Designing an antibody Fv against a deazaflavin-dependent nitroreductase

A glycine set in a helix is the most distinctive residue of this site: with no side chain, it leaves the backbone open to an approaching binder. Around it lie methionine, leucine, tryptophans and several charged residues. The target is a deazaflavin-dependent nitroreductase family protein from the Terrabacteria group.

Target sequence: MNPTDSPIDWVAKHIKEYIETDGRKGHRRWGVTTLLLITRGRRSGLPRRTALIYGTDGERLVVVGSNGGADAHPAWYLNLLAEPSAHVQVGAEQFAVTAVEAEGEERERLWEMMAGLWADYERYRTGTSRAIPVVVLERAGPSAG

Starting antibody Fv: VH: QVQLQESGPGLVKPSETLSLTCTVSGFSVTSRFLHWVRQAPGKGLEWLGVITSNGQIFYNTPFTSRLTISVDTSKNQFSLKLSSVTAADTAVYYCARSNASALAHWGQGTLVTVSS VL: EIVLTQSPDFQSVTPKEKVTITCRASQSVGYGLHWYQQKPDQSPKLLIKHADILESGIPSRFSGSGSGTDFTLTINSLEAEDAATYYCQQAQFYPRTFGQGTKLEIK

Structure prediction before any mutation:
């Protein structure tokens, strides 16, 4: 199953299993690692949860706003632009993060890493005119709320 | 200009460790994913493993207990060690660099023969 | 592990003919499928990346198509220098895997 072909159905099933097993099913899947991201909805103010493939850069987590190759940015990215504080679940561990968009040479290095982990990212890049964001998630302290 | 070159002994005795080094130029060993691929005589290509730009390593399943991939940033090299070799490990060994998962750059290959 | 099965294993072809080679994956790999050419005693050379993107410097007679589980490499108007073994490789999942190869010979 290609994660980008049926994002609603596979995402919902993946998230449910991830939560129910405390990440034992879902953290490692399809030869990659995934996390759950909880952002504050920029219009509603309500929590929004999604599942993303992630890579690591030292202790930092890296995610890609490919939106399956769509021309519009994914909602989670727009939410992070409005409020960069968020929460993640990585396997069994849950913690607060702060999002920073990678730019310049760092973006290029991290893109190469993510496209090396998940080949479809490069296909999405060539198939859309928007610059696909690369977002770094840095662990925040417990008071980041 | 991107270049990769394998080096190491061409003959290894059974039960010993096969050790190869790939020297790269035109890029830093930490900037791209670096792969080992081999090809037994008359056979197809077999992917052995990769070290990622952030130091993560993936091995092909049959090799997880015998294969070590490492990098030496000071020499701009990465290496392969395959322990407990047998005649079945006789092959041409390639190092390669991927760009966004595609293996765009390959070394010339080096034949390693496992023989008593 | 993703198994890639190429067809045919071997084909004897006449120059200027159109040649197709197929690669079938045991499960969907999206567009994460690459094609390589290998001539005797040479390293493999990347031809097509991400199913259908021609690598820089590769002649336009080569093309790729497909997604998911079924992929095709096409050589329009075969030339004698295209005698080689062709491999598909999936790069969507670890471990990476190659197809068994398709050898083309020129009549």
């Amino acid at each position: 199953m290609n994660p980008t072909d049926s994002p609603i159905d596979w995402v919902a099933k993946h998230i449910k299993e991830y939560i129910e097993t405390d990440g034992r099913k879902g953290h490692r899947r399809w030869g990659v690692t995934t996390l759950l991201l909880i952002t504050r909805g920029r219009r509603s103010g309500l929590p929004r949860r999604t599942a993303l493939i992630y890579g690591t850069d030292g202790e930092r987590l890296v995610v890609v706003g490919s939106n399956g190759g769509a021309d519009a940015h994914p909602a989670w990215y727009l939410n992070l632009l409005a409020e960069p504080s968020a929460h993640v679940q990585v396997g069994a561990e849950q913690f607060a993060v702060t999002a920073v968009e990678a730019e310049g040479e760092e973006r290029e290095r991290l893109w190469e890493m993510m496209a090396g982990l998940w080949a479809d990212y490069e296909r999405y890049r060539t198939g859309t005119s928007r610059a696909i964001p690369v977002v770094v998630l840095e662990r925040a302290g417990p008071s980041a709320g | 200009q991107v270049q990769l070159q394998e080096s190491g002994p061409g003959l290894v005795k059974p039960s010993e460790t096969l050790s190869l080094t790939c020297t790269v130029s035109g890029f830093s060993v930490t900037s791209r994913f670096l792969h080992w691929v081999r090809q037994a005589p008359g056979k197809g290509l077999e992917w052995l493993g990769v070290i990622t730009s952030n130091g993560q390593i993936f091995y092909n399943t049959p090799f997880t207990s015998r294969l070590t991939i490492s990098v030496d940033t000071s020499k701009n090299q990465f290496s392969l060690k395959l322990s407990s070799v047998t005649a079945a490990d006789t092959a041409v060994y390639y190092c390669a660099r991927s760009n966004a998962s595609a293996l765009a750059h390959w070394g010339q290959g080096t034949l390693v023969t496992v023989s008593s | 592990e993703i198994v890639l099965t190429q067809s045919p294993d071997f084909q004897s072809v006449t120059p200027k003919e159109k040649v197709t080679i197929t690669c079938r994956a045991s499960q969907s790999v999206g567009y994460g499928l690459h094609w390589y050419q290998q001539k005797p005693d040479q390293s493999p050379k990347l031809l097509i990346k991400h199913a259908d993107i021609l690598e820089s410097g590769i002649p336009s007679r080569f093309s790729g198509s497909g997604s998911g589980t079924d992929f095709t490499l096409t050589i329009n108007s075969l030339e004698a220098e295209d005698a080689a073994t062709y491999y598909c490789q999936q790069a969507q999942f670890y471990p990476r895997t190659f197809g068994q190869g398709t050898k083309l010979e020129i009549k």

Every structure and every change in binding described here comes from computer prediction, with nothing measured in the lab. Residues are numbered sequentially along each chain, without an antibody numbering scheme.

In the starting model, heavy-chain Phe33 lies against that glycine, target Gly116, while light-chain Tyr94 and Arg96 hydrogen-bond to its backbone. The starting design serves as the first lead.

Round 1. What does heavy-chain N99D, an amide-to-acid substitution in CDR-H3, do? Prediction: The modelled interface improves. Heavy-chain Asn99 only grazes target Glu112, and Asp99 places a negative charge near that same acid. Like charges normally repel, so the contacts do not explain the gain. This variant becomes the current lead.

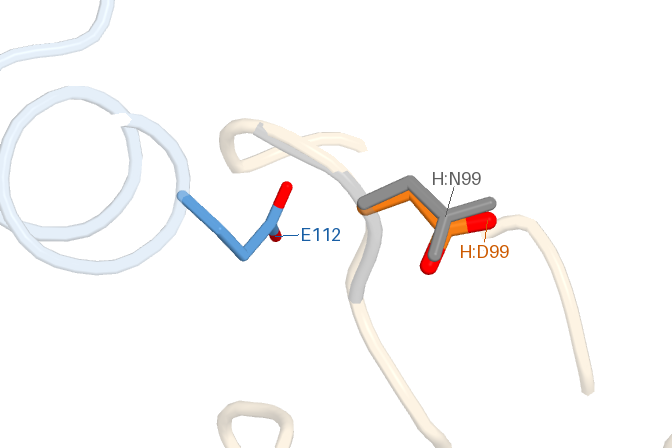
Heavy-chain N99D beside target Glu112, with the old side chain in gray, the new one in orange and the target in blue. Throughout, dashed lines are the polar contacts of just the one model drawn; some don't hold up in repeat predictions, and the text doesn't count them.

Round 2. How does the current lead respond to light-chain Q92R in CDR-L3? Prediction: The substitution is expected to reduce affinity. Light-chain Gln92 rests on target Trp118 and hydrogen-bonds to the backbone of Ala119 and Asp120, as well as to the Asp120 side chain. Arginine keeps only the tryptophan contact. Heavy-chain Phe33 also loses target Leu117, and light-chain Tyr94 loses its bond to target Gly116. In this background the lost contacts seem to go uncompensated, and the substitution is dropped.

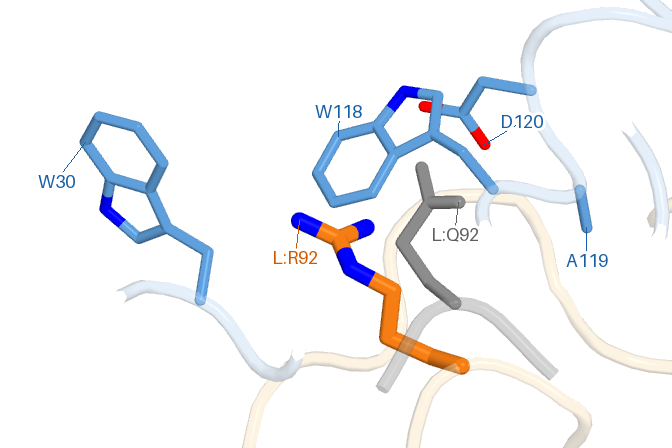
Light-chain Q92R with target Trp30, Trp118, Ala119 and Asp120.

Round 3. What follows from heavy-chain R32G in CDR-H1? Prediction: The modelled interface deteriorates sharply. Heavy-chain Arg32 lies against target Glu112, whereas glycine makes no lasting contact. New contacts elsewhere, including heavy-chain Phe58 on target Leu117, do not make up the difference. Losing a long, positive side chain beside an acid is a plausible cause, and glycine may also loosen the loop. Arg32 stays.

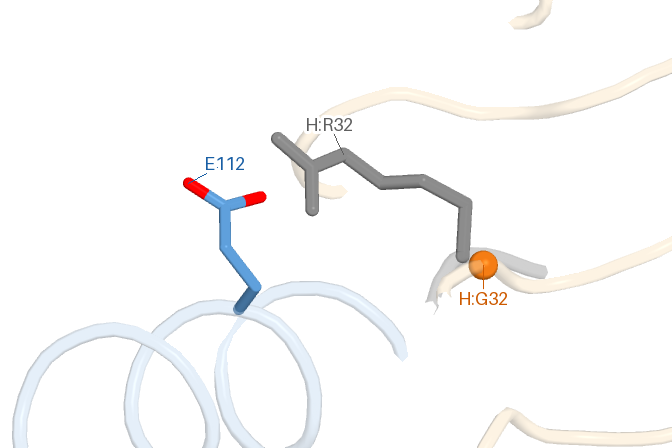
Heavy-chain R32G beside target Glu112.

Round 4. Does light-chain I53L, an exchange of isomers in CDR-L2, make a difference? Prediction: The modelled interface is essentially unchanged. Light-chain Ile53 sits against target Thr126, and leucine just brushes it, which suggests that this contact contributes little. The current lead keeps isoleucine.

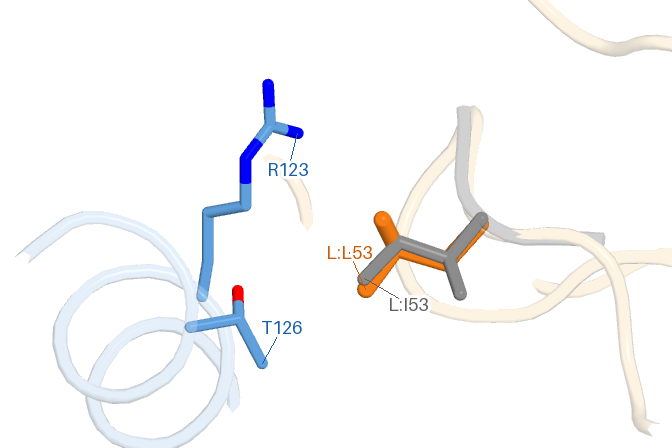
Light-chain I53L with target Arg123 and Thr126.

Round 5. What happens when heavy-chain A100R puts a long, basic side chain in CDR-H3? Prediction: This is expected to enhance affinity. Heavy-chain Ala100 touches target Glu122 and bonds through its backbone to Glu112. Arginine retains both contacts, adds salt bridges to the two glutamates and lies along target Trp111 and Ala115. The charge pairing and extra packing appear, in this design, to outweigh the nearby positive charge of target Arg125. The substitution joins heavy-chain N99D in the current lead.

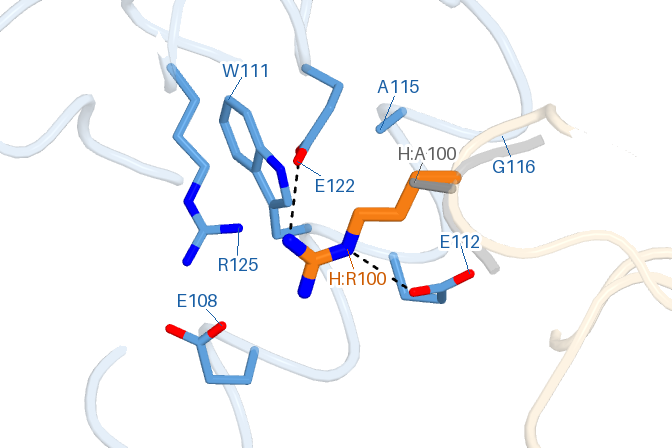
Heavy-chain A100R among target Trp111, Glu112, Ala115, Glu122 and Arg125.

Round 6. How does heavy-chain F33T in CDR-H1 fare? Prediction: It is expected to reduce affinity greatly. The ring of heavy-chain Phe33 covers target Met113, Gly116 and Leu117, a nonpolar patch where the glycine leaves room for a flat side chain. Threonine, probably too short to reach, has no consistent contact. The salt bridge from heavy-chain Arg32 to target Glu112 also disappears, as does a backbone hydrogen bond from light-chain Gly32 to target Asp120. The current lead stands.

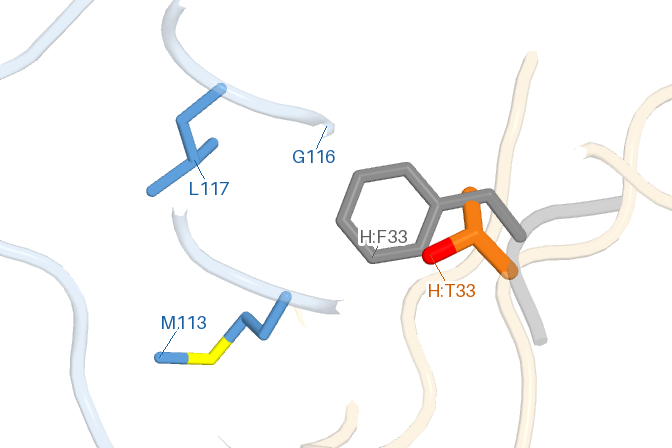
Heavy-chain F33T with target Met113, Gly116 and Leu117.

Round 7. And what of an amide at the same position, heavy-chain F33N? Prediction: Again the modelled interface deteriorates severely. Asparagine gives up the ring's packing for a hydrogen bond to the backbone of target Glu112. Neighbouring contacts shift too: heavy-chain Ser53 gains a bond to the backbone of target Arg109, while heavy-chain Asn54 loses one to target Thr56. New polar contacts seem a poor exchange for covering the nonpolar patch, and Phe33 is retained.

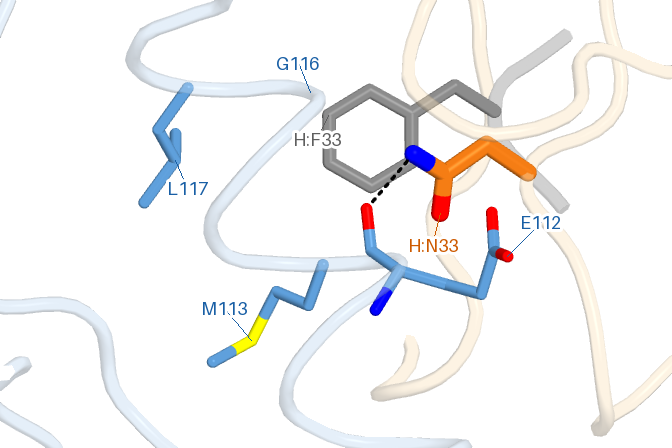
Heavy-chain F33N with target Glu112, Met113, Gly116 and Leu117.

Round 8. What is the combined effect of light-chain I53L/E55H/Q92R/Y94F, spanning CDR-L2 and CDR-L3? Prediction: The modelled interface improves. Light-chain Leu53 brushes target Thr126, which Ile53 no longer steadily touches in the current lead, and position 55 has no stable contact before or after. Light-chain Arg92 stays on target Trp118 but gives up glutamine's hydrogen bonds to Ala119 and Asp120. Light-chain Tyr94 rests on target Gly31 and Leu117 and bonds to the Gly116 backbone, whereas Phe94, lacking the hydroxyl, only skims Gly116 and Leu117. Light-chain Phe93 also loses target Trp118. These thinner contacts do not account for the gain, and no single substitution can take the credit. All four enter the current lead, including Q92R, which on its own is unfavorable in an earlier background.

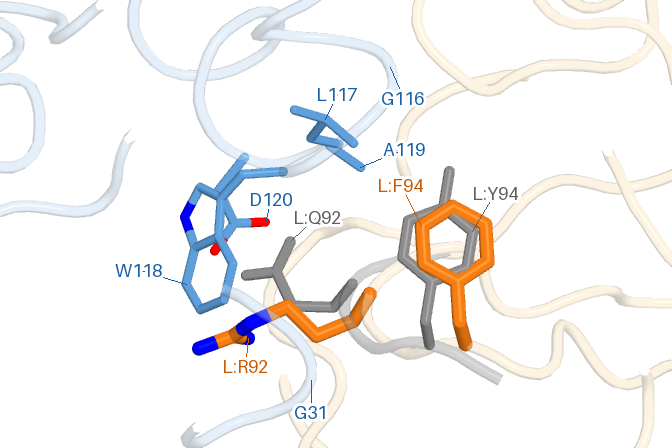
Light-chain Q92R/Y94F with target Gly31, Gly116, Leu117, Trp118, Ala119 and Asp120.

Round 9. What comes of heavy-chain R32Y/Q56K/R100A, one substitution in each heavy-chain CDR, together with light-chain A91S in CDR-L3? Prediction: The set is expected to reduce affinity. Heavy-chain Tyr32 still lies on target Glu112 but cannot form arginine's salt bridge. Heavy-chain Ala100 gives up bridges to target Glu108, Glu112 and Glu122, along with packing on Trp111 and Ala115. Heavy-chain position 56 and light-chain position 91 make only glancing contacts either way. Removing two arginines from an acidic surface may be the cause, though this round cannot separate the four effects. None is kept.

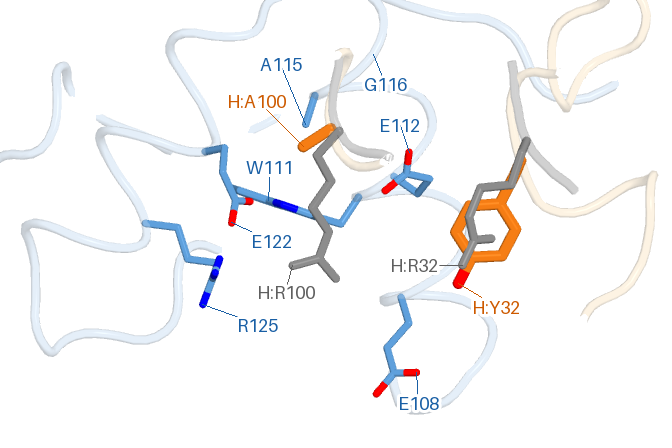
Heavy-chain R32Y/R100A with target Glu108, Trp111, Glu112, Ala115 and Glu122.

Round 10. How does an aromatic ring in CDR-H2, from heavy-chain S53F, affect the complex? Prediction: The modelled interface deteriorates. Heavy-chain Ser53 scarcely meets target Met113, while phenylalanine presses against Arg109, Glu112 and Met113. Next door, however, heavy-chain Asn54 loses a hydrogen bond to target Thr56 and its contact with Met113. The bulky ring may gain its packing by displacing a well-placed neighbour. Serine remains.

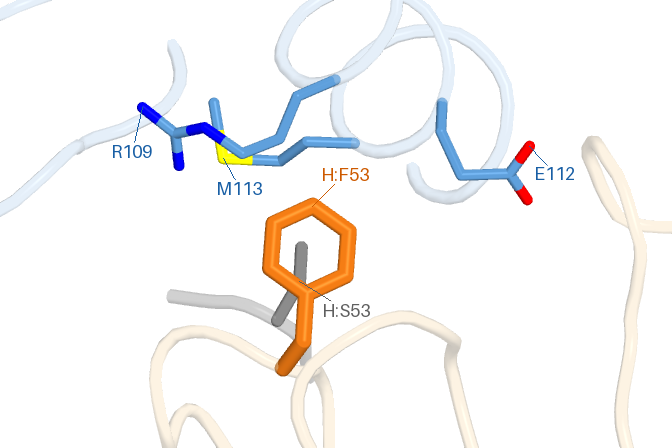
Heavy-chain S53F with target Arg109, Glu112 and Met113.

Round 11. What does the reversion heavy-chain R100A do by itself? Prediction: Expected affinity stays about the same. Alanine keeps the backbone hydrogen bond to target Glu112 and the contact with Glu122, but loses arginine's salt bridges and wider packing. The benefit in round 5 therefore seems to depend on the rest of the design, and this reversion alone does not explain round 9. With nothing gained, the current lead keeps Arg100.

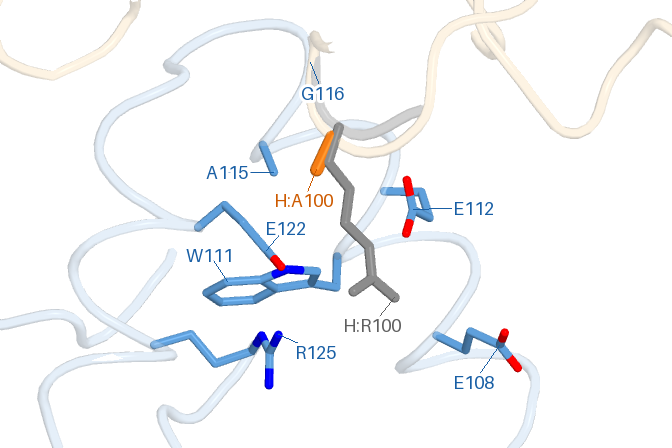
Heavy-chain R100A with target Glu108, Trp111, Glu112, Ala115, Glu122 and Arg125.

Round 12. What if light-chain R96K exchanges one basic residue for another in CDR-L3? Prediction: The modelled interface holds roughly steady. Light-chain Arg96 donates a hydrogen bond to the backbone of target Gly116, and lysine makes only faint contact there. That bond appears dispensable when a long, positive side chain remains. Arginine stays in the current lead.

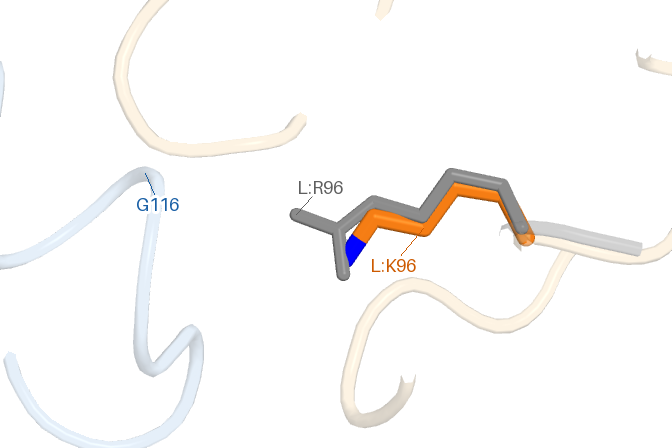
Light-chain R96K beside target Gly116.

Round 13. How does a short, polar residue at that position, light-chain R96T, compare? Prediction: Threonine is expected to reduce affinity. The bond to target Gly116 is lost, and no stable contact replaces it. Since lysine also lacks the bond yet is tolerated, the loss of reach or charge is the likelier cause. The substitution is set aside.

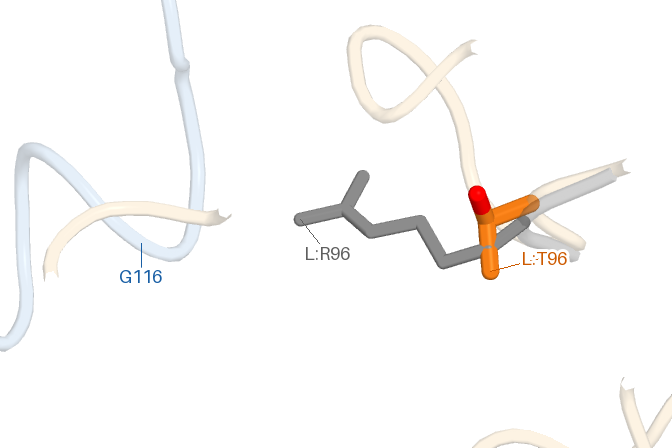
Light-chain R96T beside target Gly116.

Round 14. What results from heavy-chain R32F/N54E/S98D/R100Y, spread over all three heavy-chain CDRs? Prediction: The modelled interface deteriorates drastically. In the current lead, heavy-chain Arg32 and Arg100 pair with target glutamates, heavy-chain Asn54 bonds to target Thr56, and heavy-chain Ser98 grazes target Glu112. The variant cannot be placed reliably on the target, so its contacts are unknown. Removing two positive charges and adding two negative ones could well oppose this acidic surface, but no one substitution can be blamed. The current lead is unchanged.

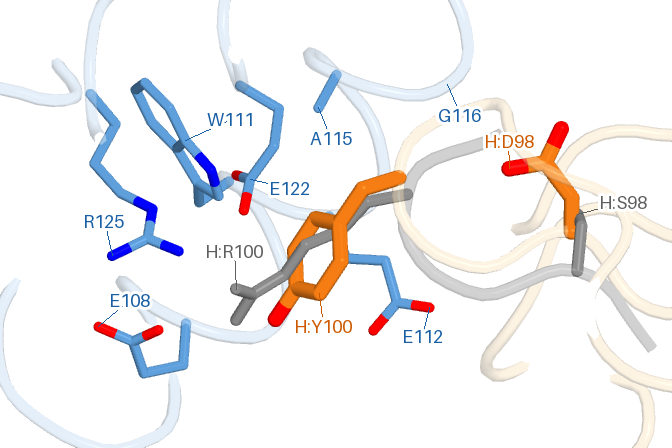
Heavy-chain S98D/R100Y with target Glu108, Trp111, Glu112, Glu122 and Arg125.

Round 15. What does heavy-chain F33Y, which adds a hydroxyl to the CDR-H1 ring, change? Prediction: It is expected to reduce affinity by a wide margin. Tyrosine stays on target Gly116 and hydrogen-bonds to the Met113 backbone, but loses phenylalanine's packing against Met113 and Leu117. Accommodating the hydroxyl may shift the ring off those nonpolar side chains. As in round 7, a new hydrogen bond does not appear to repay the lost packing, and Phe33 stays.

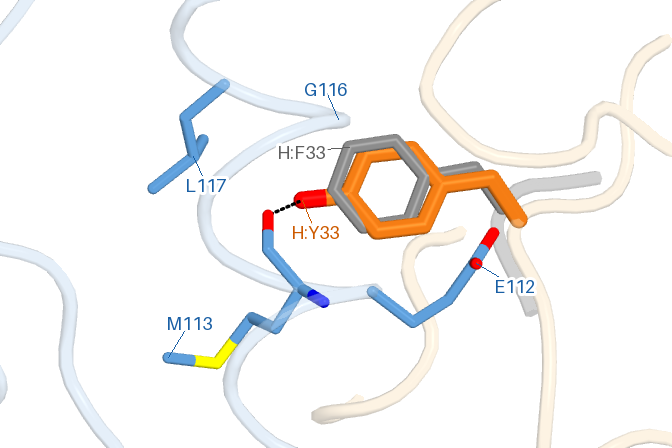
Heavy-chain F33Y with target Glu112, Met113, Gly116 and Leu117.

Round 16. How does light-chain R96L, a nonpolar substitution in CDR-L3, turn out? Prediction: With leucine, the modelled interface deteriorates. It cannot make arginine's hydrogen bond to target Gly116 and finds no other lasting contact. Taken with lysine and threonine, this points to a preference for a long, basic side chain, although length and charge are not tested separately. Arg96 is retained.

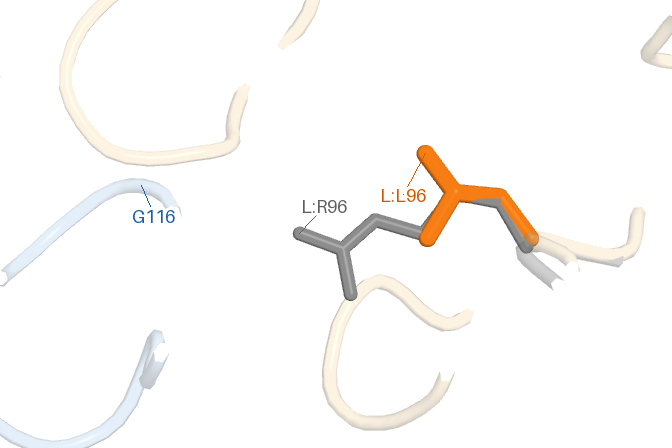
Light-chain R96L beside target Gly116.

The best design overall is the lead from round 8, carrying heavy-chain N99D/A100R and light-chain I53L/E55H/Q92R/Y94F. Its modelled interface is predicted with confidence and improves greatly on that of the starting design.

Final sequence: VH: QVQLQESGPGLVKPSETLSLTCTVSGFSVTSRFLHWVRQAPGKGLEWLGVITSNGQIFYNTPFTSRLTISVDTSKNQFSLKLSSVTAADTAVYYCARSDRSALAHWGQGTLVTVSS VL: EIVLTQSPDFQSVTPKEKVTITCRASQSVGYGLHWYQQKPDQSPKLLIKHADLLHSGIPSRFSGSGSGTDFTLTINSLEAEDAATYYCQQARFFPRTFGQGTKLEIK

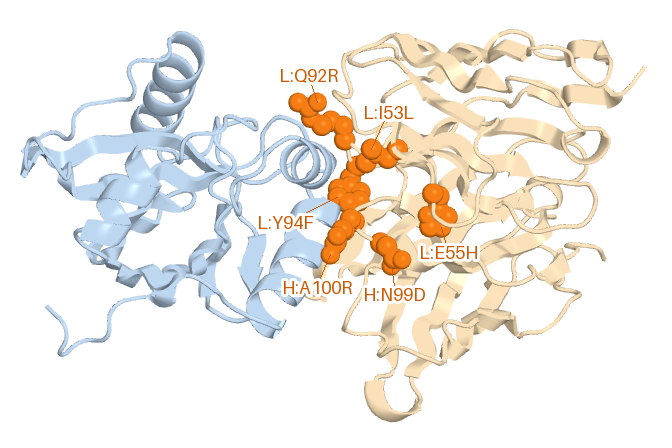
The whole final complex, with the target in pale blue, the binder in pale orange and the side chains that differ from the start as orange spheres.

What, then, does this target want from a binder? Most clearly, the predictions favor phenylalanine at heavy-chain position 33, covering target Met113, Gly116 and Leu117. They also favor arginine at heavy-chain position 32 beside target Glu112, and arginine or lysine at light-chain position 96 facing target Gly116. Heavy-chain Arg100 suits the target's glutamates, though alanine does about as well in the final background. A small residue at heavy-chain position 53 seems to leave Asn54 free to bond to target Thr56. Light-chain Tyr31, His50, Asp52 and Phe93 also contact the target, but their preferences are untested.

The predictions disfavor polar replacements for heavy-chain Phe33, even tyrosine, as well as glycine at heavy-chain position 32, a bulky ring at heavy-chain position 53 and shorter, neutral residues at light-chain position 96. Both combinations that remove heavy-chain Arg32 and Arg100 together also fare worse. Charge and contacts are incomplete guides, however: heavy-chain Asp99 is favored despite sitting near an acid, and the light-chain substitutions are favored as a group despite giving up hydrogen bonds.